Student: The target is a stress-response A/B barrel domain-containing protein from Verrucomicrobiota: MVHHICQLQTYDRVNPEAIETIMVETRIRLLKIPEVSNLRVGKRIDKVHNPFTLFFSYDVDNMEKLRQVHDSAVYIQFQRQIIEPNVSWVDARNYEMEPGKDVAYS

The starting binder is a nanobody: EVQLVESGGGLVQPGGSLTLSCAASGSDFIDYNMAWYRQAPGKKRELVAGIMRSGGTKYMDSVKGRFTISRDNAKNSVYLQMNSLRAEDTAVYYCAASEYYDTELAYWGQGTLVTVSS

In silico complex, binder last:
């Protein structure tokens, strides 16, 4: 199982209200994708050494499924309509997970 | 798959300017995020500037206001305009690429040397 984490740096013009809108839209759109599980969305608390205004993360079965998510029409529209207008930089990481060794996947 | 070739490195005086170019060959250049990295002798390779396929940019703090990253999708090229150069900018500069949804830099150029010397 793969855990995919995206940390997002927004443009300076993106205010706190717009950040909340991005978070809501991320939940609405990504939860429609069947391969996506355990979606998390959060906003930055510590600004001093953290340039990333918000993040989202989710689980997929494998790297092939992750590619299918990123090729889906829902994800492509999410990128075009929500991410690209607001986000100046994305740092994306993939991690191999061992389900059943952790008790609180959510 | 993409192949990256840097050019434009050389010797320049402090306060001078230089433009680095990175030519990409292969398909799907417009789907890649692009970046310039540099490595000085005895130091780790560090991100200098990045440009997403959407045009969003990121700069390391020490180059903000002096360096500008740009891309020309028609020419499959990325540029780094370097102004107000300092001795500490001396390094081998590398062009790199990743898929738009991933930060893992899968493709790297050979590097071009920039020397800032009085």
């Amino acid at each position: 199982m793969v855990h995919h984490i995206c940390q997002l740096q927004t443009y300076d013009r993106v205010n706190p209200e717009a950040i909340e809108t991005i978070m809501v839209e991320t939940r609405i759109r990504l939860l429609k994708i069947p391969e996506v599980s355990n979606l998390r969305v959060g906003k930055r608390i510590d600004k001093v050494h953290n340039p990333f205004t918000l993040f989202f993360s989710y689980d997929v079965d494998n790297m092939e499924k992750l590619r299918q998510v990123h090729d889906s029409a829902v994800y492509i529209q999410f990128q075009r309509q929500i991410i690209e207008p607001n986000v100046s930089w994305v740092d994306a990481r993939n991690y191999e997970m061992e389900p059943g060794k952790d008790v609180a996947y959510s | 798959e993409v192949q990256l070739v840097e050019s434009g490195g050389g010797l320049v005086q402090p306060g001078g300017s230089l433009t680095l170019s990175c030519a990409a060959s292969g398909s799907d250049f417009i789907d890649y995020n692009m970046a310039w990295y540099r490595q000085a002798p005895g130091k780790k390779r560090e991100l200098v500037a990045g440009i997403m396929r959407s045009g969003g940019t990121k700069y390391m703090d020490s180059v903000k206001g002096r360096f500008t990253i740009s891309r020309d999708n028609a020419k499959n090229s990325v540029y780094l305009q370097m102004n107000s150069l300092r001795a500490e900018d001396t390094a081998v500069y590398y062009c790199a690429a990743s898929e738009y949804y991933d930060t893992e830099l899968a493709y790297w150029g050979q590097g071009t040397l920039v020397t800032v010397s009085s």

Where do they meet?

Tutor: The site spans target strands, including Ser88, Trp89, Val90, Ala92 and Asn94, and helices bearing His70, Asp71, Gln79, Arg80, Ile83 and Glu84. Every structure and outcome here is computed rather than measured. Numbering runs sequentially along each chain, without an antibody scheme. Each round mutates the best binder so far, the template.

Student: D102Q alters a CDR3 aspartate that grazes target Ala92 and Asn94. Is the variant expected to bind less well than the template?

Tutor: Yes, weaker binding is predicted, and the template stays. No reliable pose emerges. The negative charge or shorter side chain may matter, but those faint contacts don't explain it.

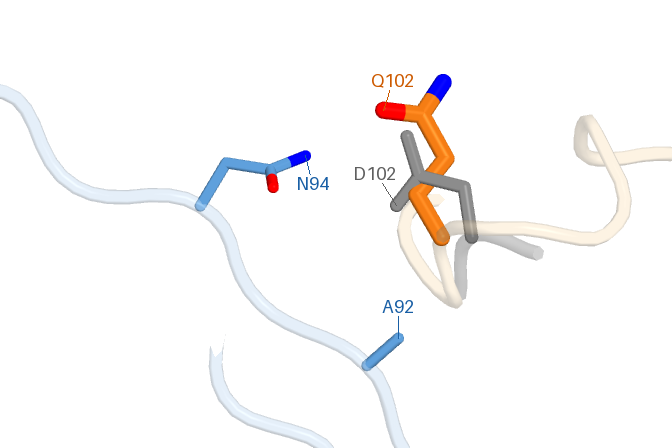
D102Q near target Ala92 and Asn94, with the old side chain gray, the new one orange and target residues blue. Each close-up shows one of several predicted models, with close polar atoms joined by dashes; the text counts only contacts that most of the models share.

Student: Met52 in CDR2 rests against target Trp89 and Val90. Does M52V reduce the modelled affinity?

Tutor: Yes, predicted affinity falls sharply, and the binder cannot be placed with confidence. Short, branched valine probably cannot reach across that hydrophobic patch as methionine does.

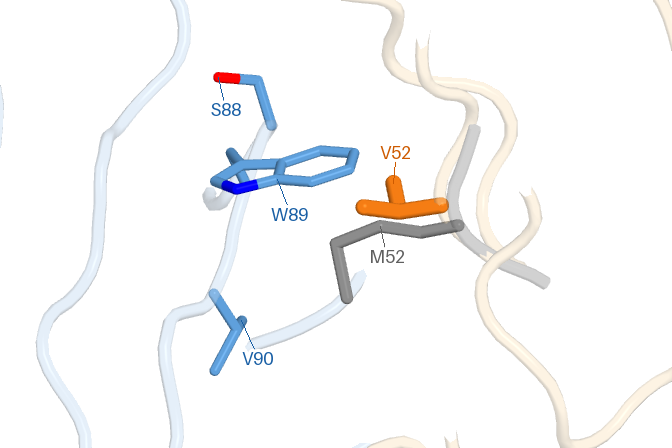
M52V with target Ser88, Trp89 and Val90.

Student: G50S and I51T change CDR2 residues that both brush target Trp89. Is computed binding diminished?

Tutor: Yes, greatly diminished in the prediction, with no dependable pose. Added polarity beside the tryptophan or a disturbed loop could be responsible, but the mutations' effects can't be separated.

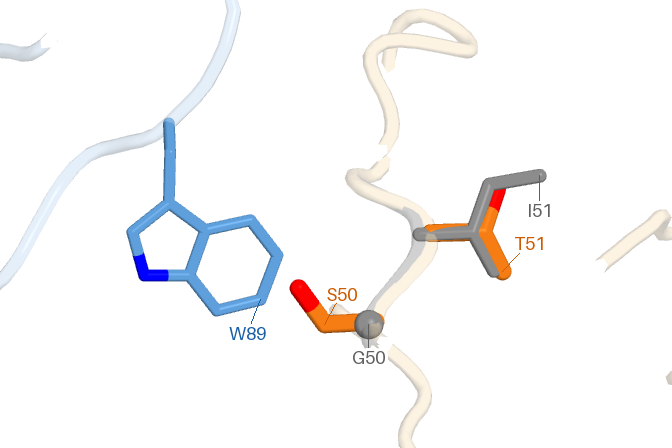
G50S and I51T, laid onto the template's pose, beside target Trp89.

Student: Glu104 in CDR3 lightly touches target Ala92 and Arg93. Quick sanity check on E104D: gain, loss, or wash?

Tutor: A predicted wash, so it isn't kept. Asp104 forms a salt bridge with target Arg93, but such pairs compete with water and may add little.

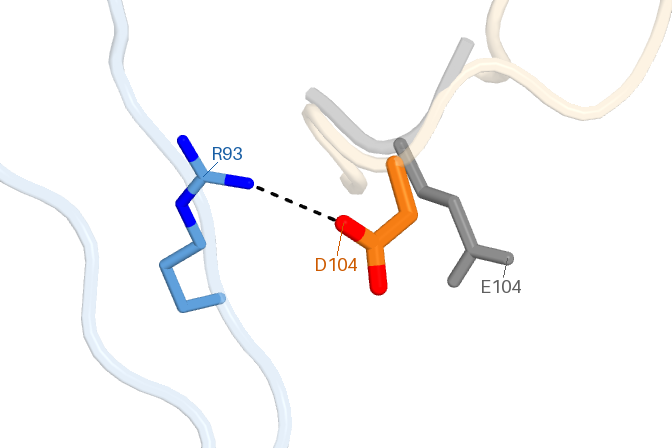
E104D beside target Arg93.

Student: M52N and S54N replace CDR2's methionine on target Trp89 and Val90 and its serine against target Glu84. Is weaker binding expected?

Tutor: Yes, far weaker binding is expected, and no convincing complex forms. Losing methionine's hydrophobic reach would fit the valine result, though S54N may contribute.

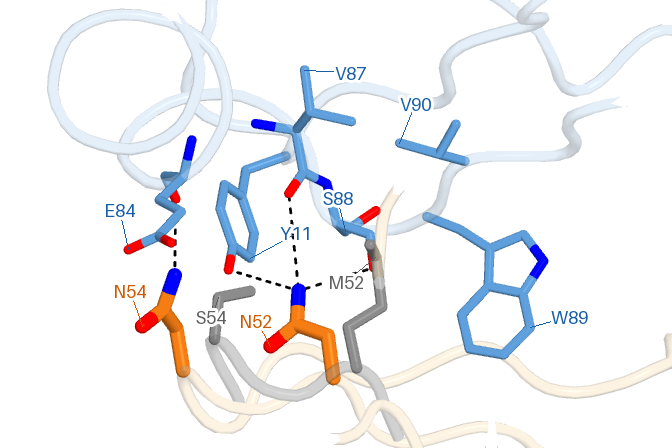
M52N and S54N with target Tyr11, Glu84, Trp89 and Val90.

Student: Does I51M, at the CDR2 position skimming target Trp89, reduce predicted affinity?

Tutor: No, modelled affinity seems steady. Met51 only skims that ring too, suggesting another hydrophobic residue can serve here. Binder Thr103 loses its backbone-to-backbone hydrogen bond with target Ala92 at no evident cost. The start remains the template.

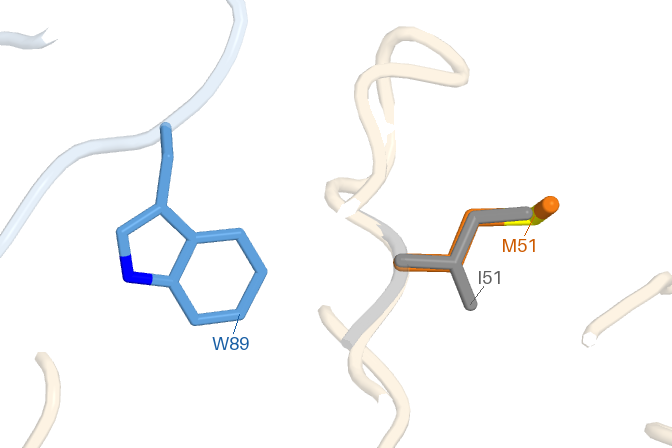
I51M beside target Trp89.

Student: T103I comes with E104D in CDR3. Thr103 packs against and hydrogen-bonds to target Asp91 and Ala92, while Glu104 grazes target Ala92 and Arg93. Is modelled binding diminished?

Tutor: No, predicted binding is enhanced, and this becomes the template. The pose shifts: Ile103 just brushes target Arg93, and Asp104 hydrogen-bonds to target Asn94. Binder framework Leu47 now meets target Trp89, and binder Arg53 leans on target Glu84 while nearing the target's like-charged Arg80. Binder Met52 and Tyr101 lose their packing with target Val90 and His70, respectively.

The new seating may explain the gain. E104D alone is neutral, so T103I seems necessary, but it may not be sufficient.

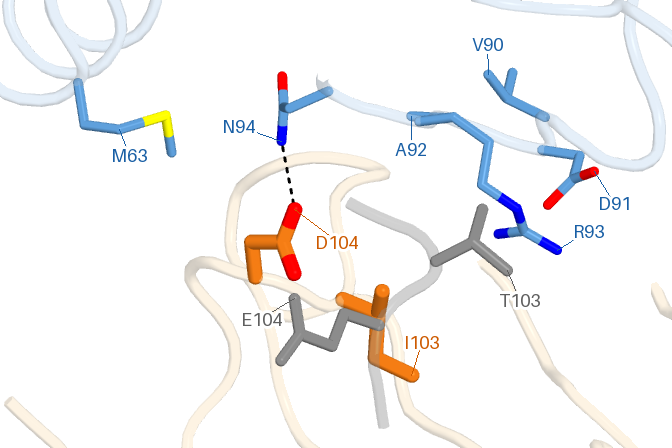
T103I and E104D with target Met63 and Val90 through Asn94.

Student: Tyr101 in CDR3 now lies against target Gln79, Ile83 and Val90. Is Y101F a gain, loss, or wash?

Tutor: A computed wash, so tyrosine stays. Phe101 keeps target Gln79 and Val90, stops packing against Ile83 and gains a backbone hydrogen bond with Ala92. The hydroxyl looks dispensable.

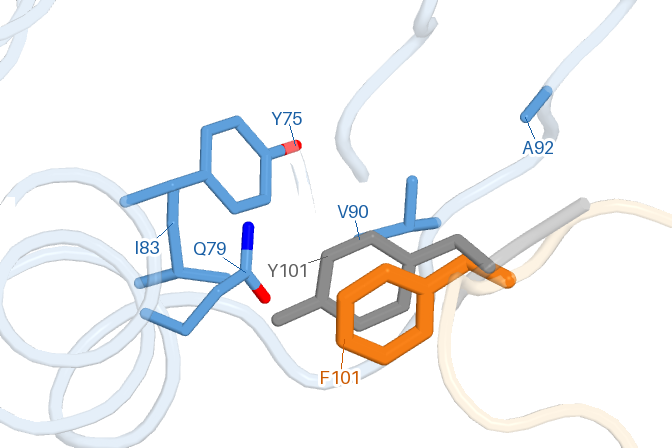
Y101F with target Tyr75, Gln79, Ile83, Val90 and Ala92.

Student: In CDR2, Gly50 grazes target Trp89 and Ser54 sits against target Glu84. Is weaker binding expected from G50R with S54G?

Tutor: Yes, much weaker binding is predicted, with no trustworthy pose. Arginine may not fit where glycine sits, and removing serine's side chain may loosen the loop. Either could account for it.

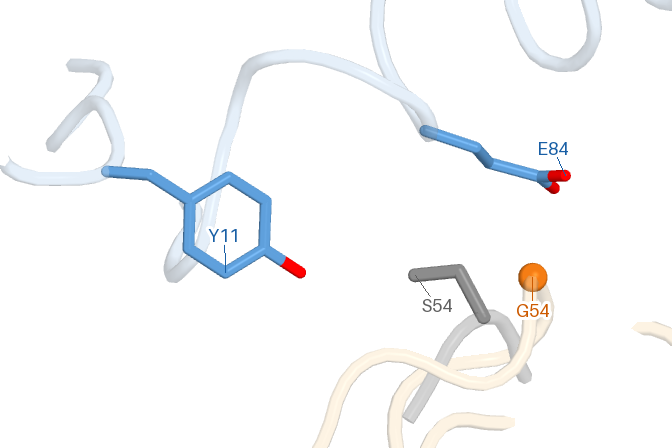
S54G with target Tyr11 and Glu84.

Student: Y101I and D102K are both in CDR3. Tyr101 covers target Gln79, Ile83 and Val90; Asp102 now contacts target His4 and hydrogen-bonds to target Asn94. Does the pair reduce predicted affinity?

Tutor: Yes, computed affinity drops steeply, and the binder's placement is uncertain. Losing the ring and reversing the charge are both plausible causes, the latter consistent with D102Q.

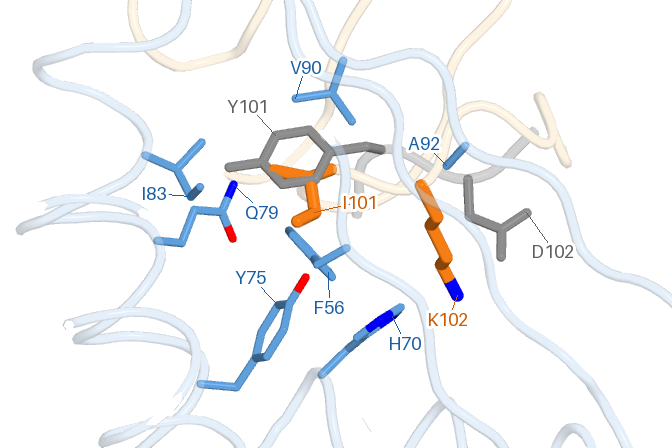
Y101I and D102K with target residues including Gln79, Ile83, Val90 and Ala92.

Student: Asp31 in CDR1 forms a salt bridge with target Arg80. Is modelled binding diminished by D31E?

Tutor: No, it is predicted to be undiminished, and the template is unchanged. Glu31 preserves the bridge, so either acid's length apparently works.

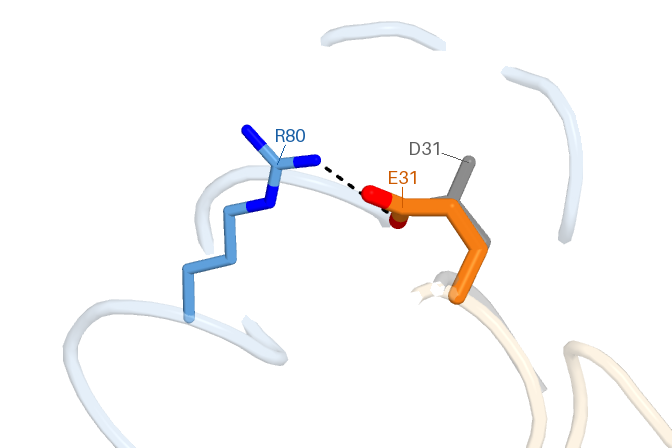
D31E beside target Arg80.

Student: CDR2's Arg53 packs and forms a salt bridge with target Glu84, near target Arg80. CDR3's Leu105 rests on target Met63. R53K with L105D: gain, loss, or wash?

Tutor: A predicted loss, so neither is kept. Lys53 scarcely reaches target Glu84, while Asp105 forms a salt bridge with target Arg67. Binder Lys58 and Asp104 lose hydrogen bonds to target Gln9 and Asn94, respectively. The new bridge apparently can't repay those losses, though neither mutation can be singled out.

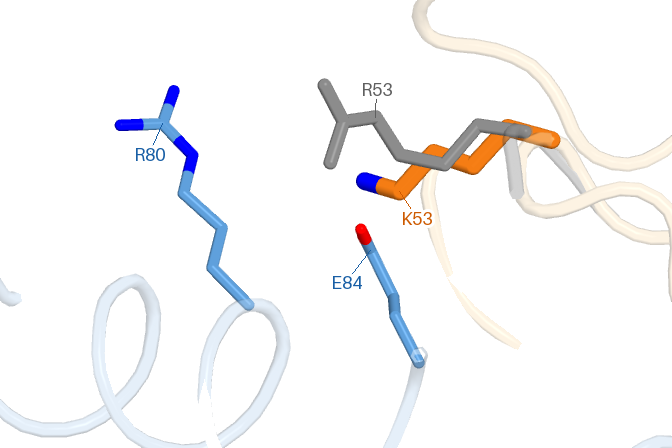
R53K with target Arg80 and Glu84.

Student: Glu99 in CDR3 sits near target Asp71, another acid. Would one expect E99R to bind less well?

Tutor: No, better binding is expected, and the mutation joins the template. Arg99 only brushes target Gln79, so relief of repulsion is a likelier reason than a new bond. Packing also appears between binder Arg53 and target Arg80, binder Tyr100 and target Asp71, and binder Asp102 and target Ala92.

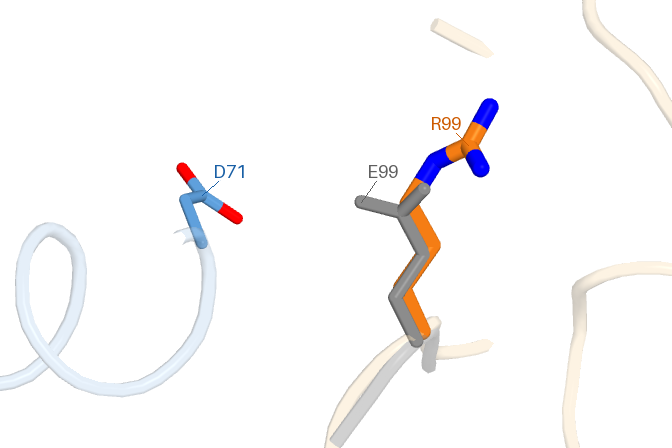
E99R near target Asp71.

Student: Lys58 in CDR2 hydrogen-bonds to target Gln9 and lies along target Trp89. Does K58Y reduce the computed affinity?

Tutor: No, predicted affinity increases, and the mutation is carried forward. Tyr58 packs against target Trp89, probably offering it a broader surface than lysine does. Lysine's hydrogen bond goes, but the backbone of binder Thr57 now bonds to target Gln9, and binder Met52 settles against target Ser88.

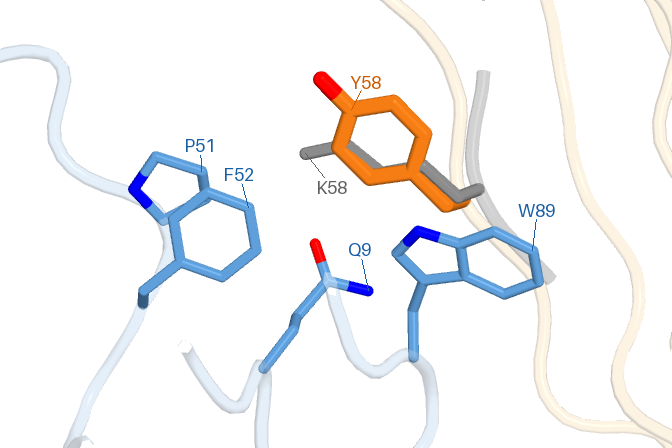
K58Y with target Gln9, Pro51, Phe52 and Trp89.

Student: Binder Arg53 now packs against target Arg80 and Glu84, keeping its salt bridge to the latter. Is predicted binding diminished in R53D?

Tutor: Yes, modelled binding is severely diminished. Asp53 puts a negative charge beside target Glu84, presumably turning attraction into repulsion. Binder Asp102 also loses its packing with target Ala92.

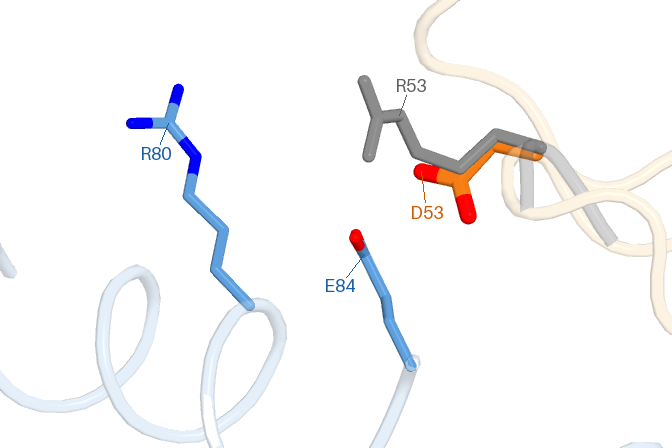
R53D with target Arg80 and Glu84.

Student: G50W and R53Y replace the CDR2 glycine grazing target Trp89 and that same arginine on target Arg80 and Glu84. Gain, loss, or wash?

Tutor: A large predicted loss, without a credible pose, so the template stands. Crowding at binder position 50, losing the salt bridge, or both could explain it.

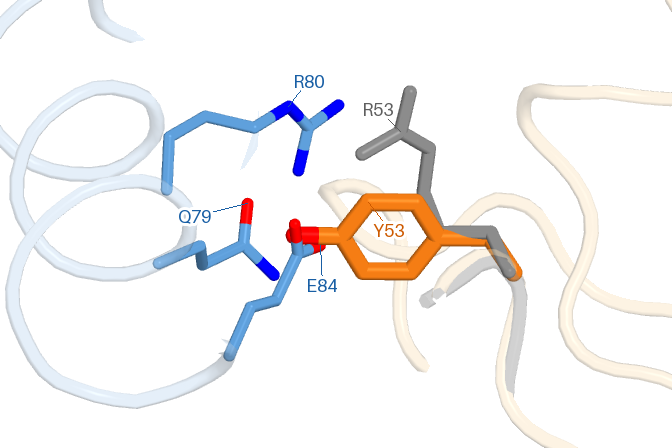
R53Y, laid onto the template's pose, with target Gln79, Arg80 and Glu84.

Student: Which design ranks highest overall?

Tutor: The one carrying K58Y, E99R, T103I and E104D. It ranks far above the start and has a confidently predicted interface: EVQLVESGGGLVQPGGSLTLSCAASGSDFIDYNMAWYRQAPGKKRELVAGIMRSGGTYYMDSVKGRFTISRDNAKNSVYLQMNSLRAEDTAVYYCAASRYYDIDLAYWGQGTLVTVSS

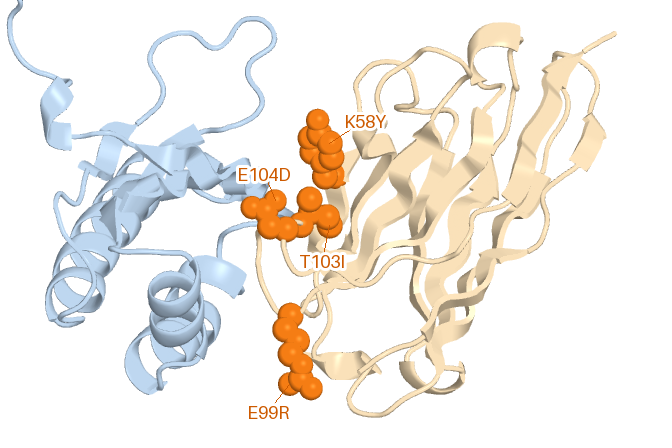
The final complex, with the target pale blue, the binder pale orange and side chains differing from the start as orange spheres.

Student: So what does this target want from a binder?

Tutor: The predictions favor hydrophobic and aromatic cover for target Trp89, supplied by binder Leu47, the long Met52 and Tyr58. They favor arginine at binder position 53, paired with target Glu84, with Ser54 alongside.

In CDR3, they favor Tyr100 against target His70 and Asp71, an aromatic ring at 101 over target Gln79 and Val90, and Asp102 by target His4 and Ala92. Ile103 and Asp104 are favored as a pair, with the latter bonding to target Asn94. The binder tolerates either acid at 31 and methionine at 51.

They disfavor acids at binder positions 53 and 99, near the target's own acids, as well as shortening Met52 or replacing Asp102. Keeping binder Gly50 looks prudent, although every replacement there comes with a second mutation.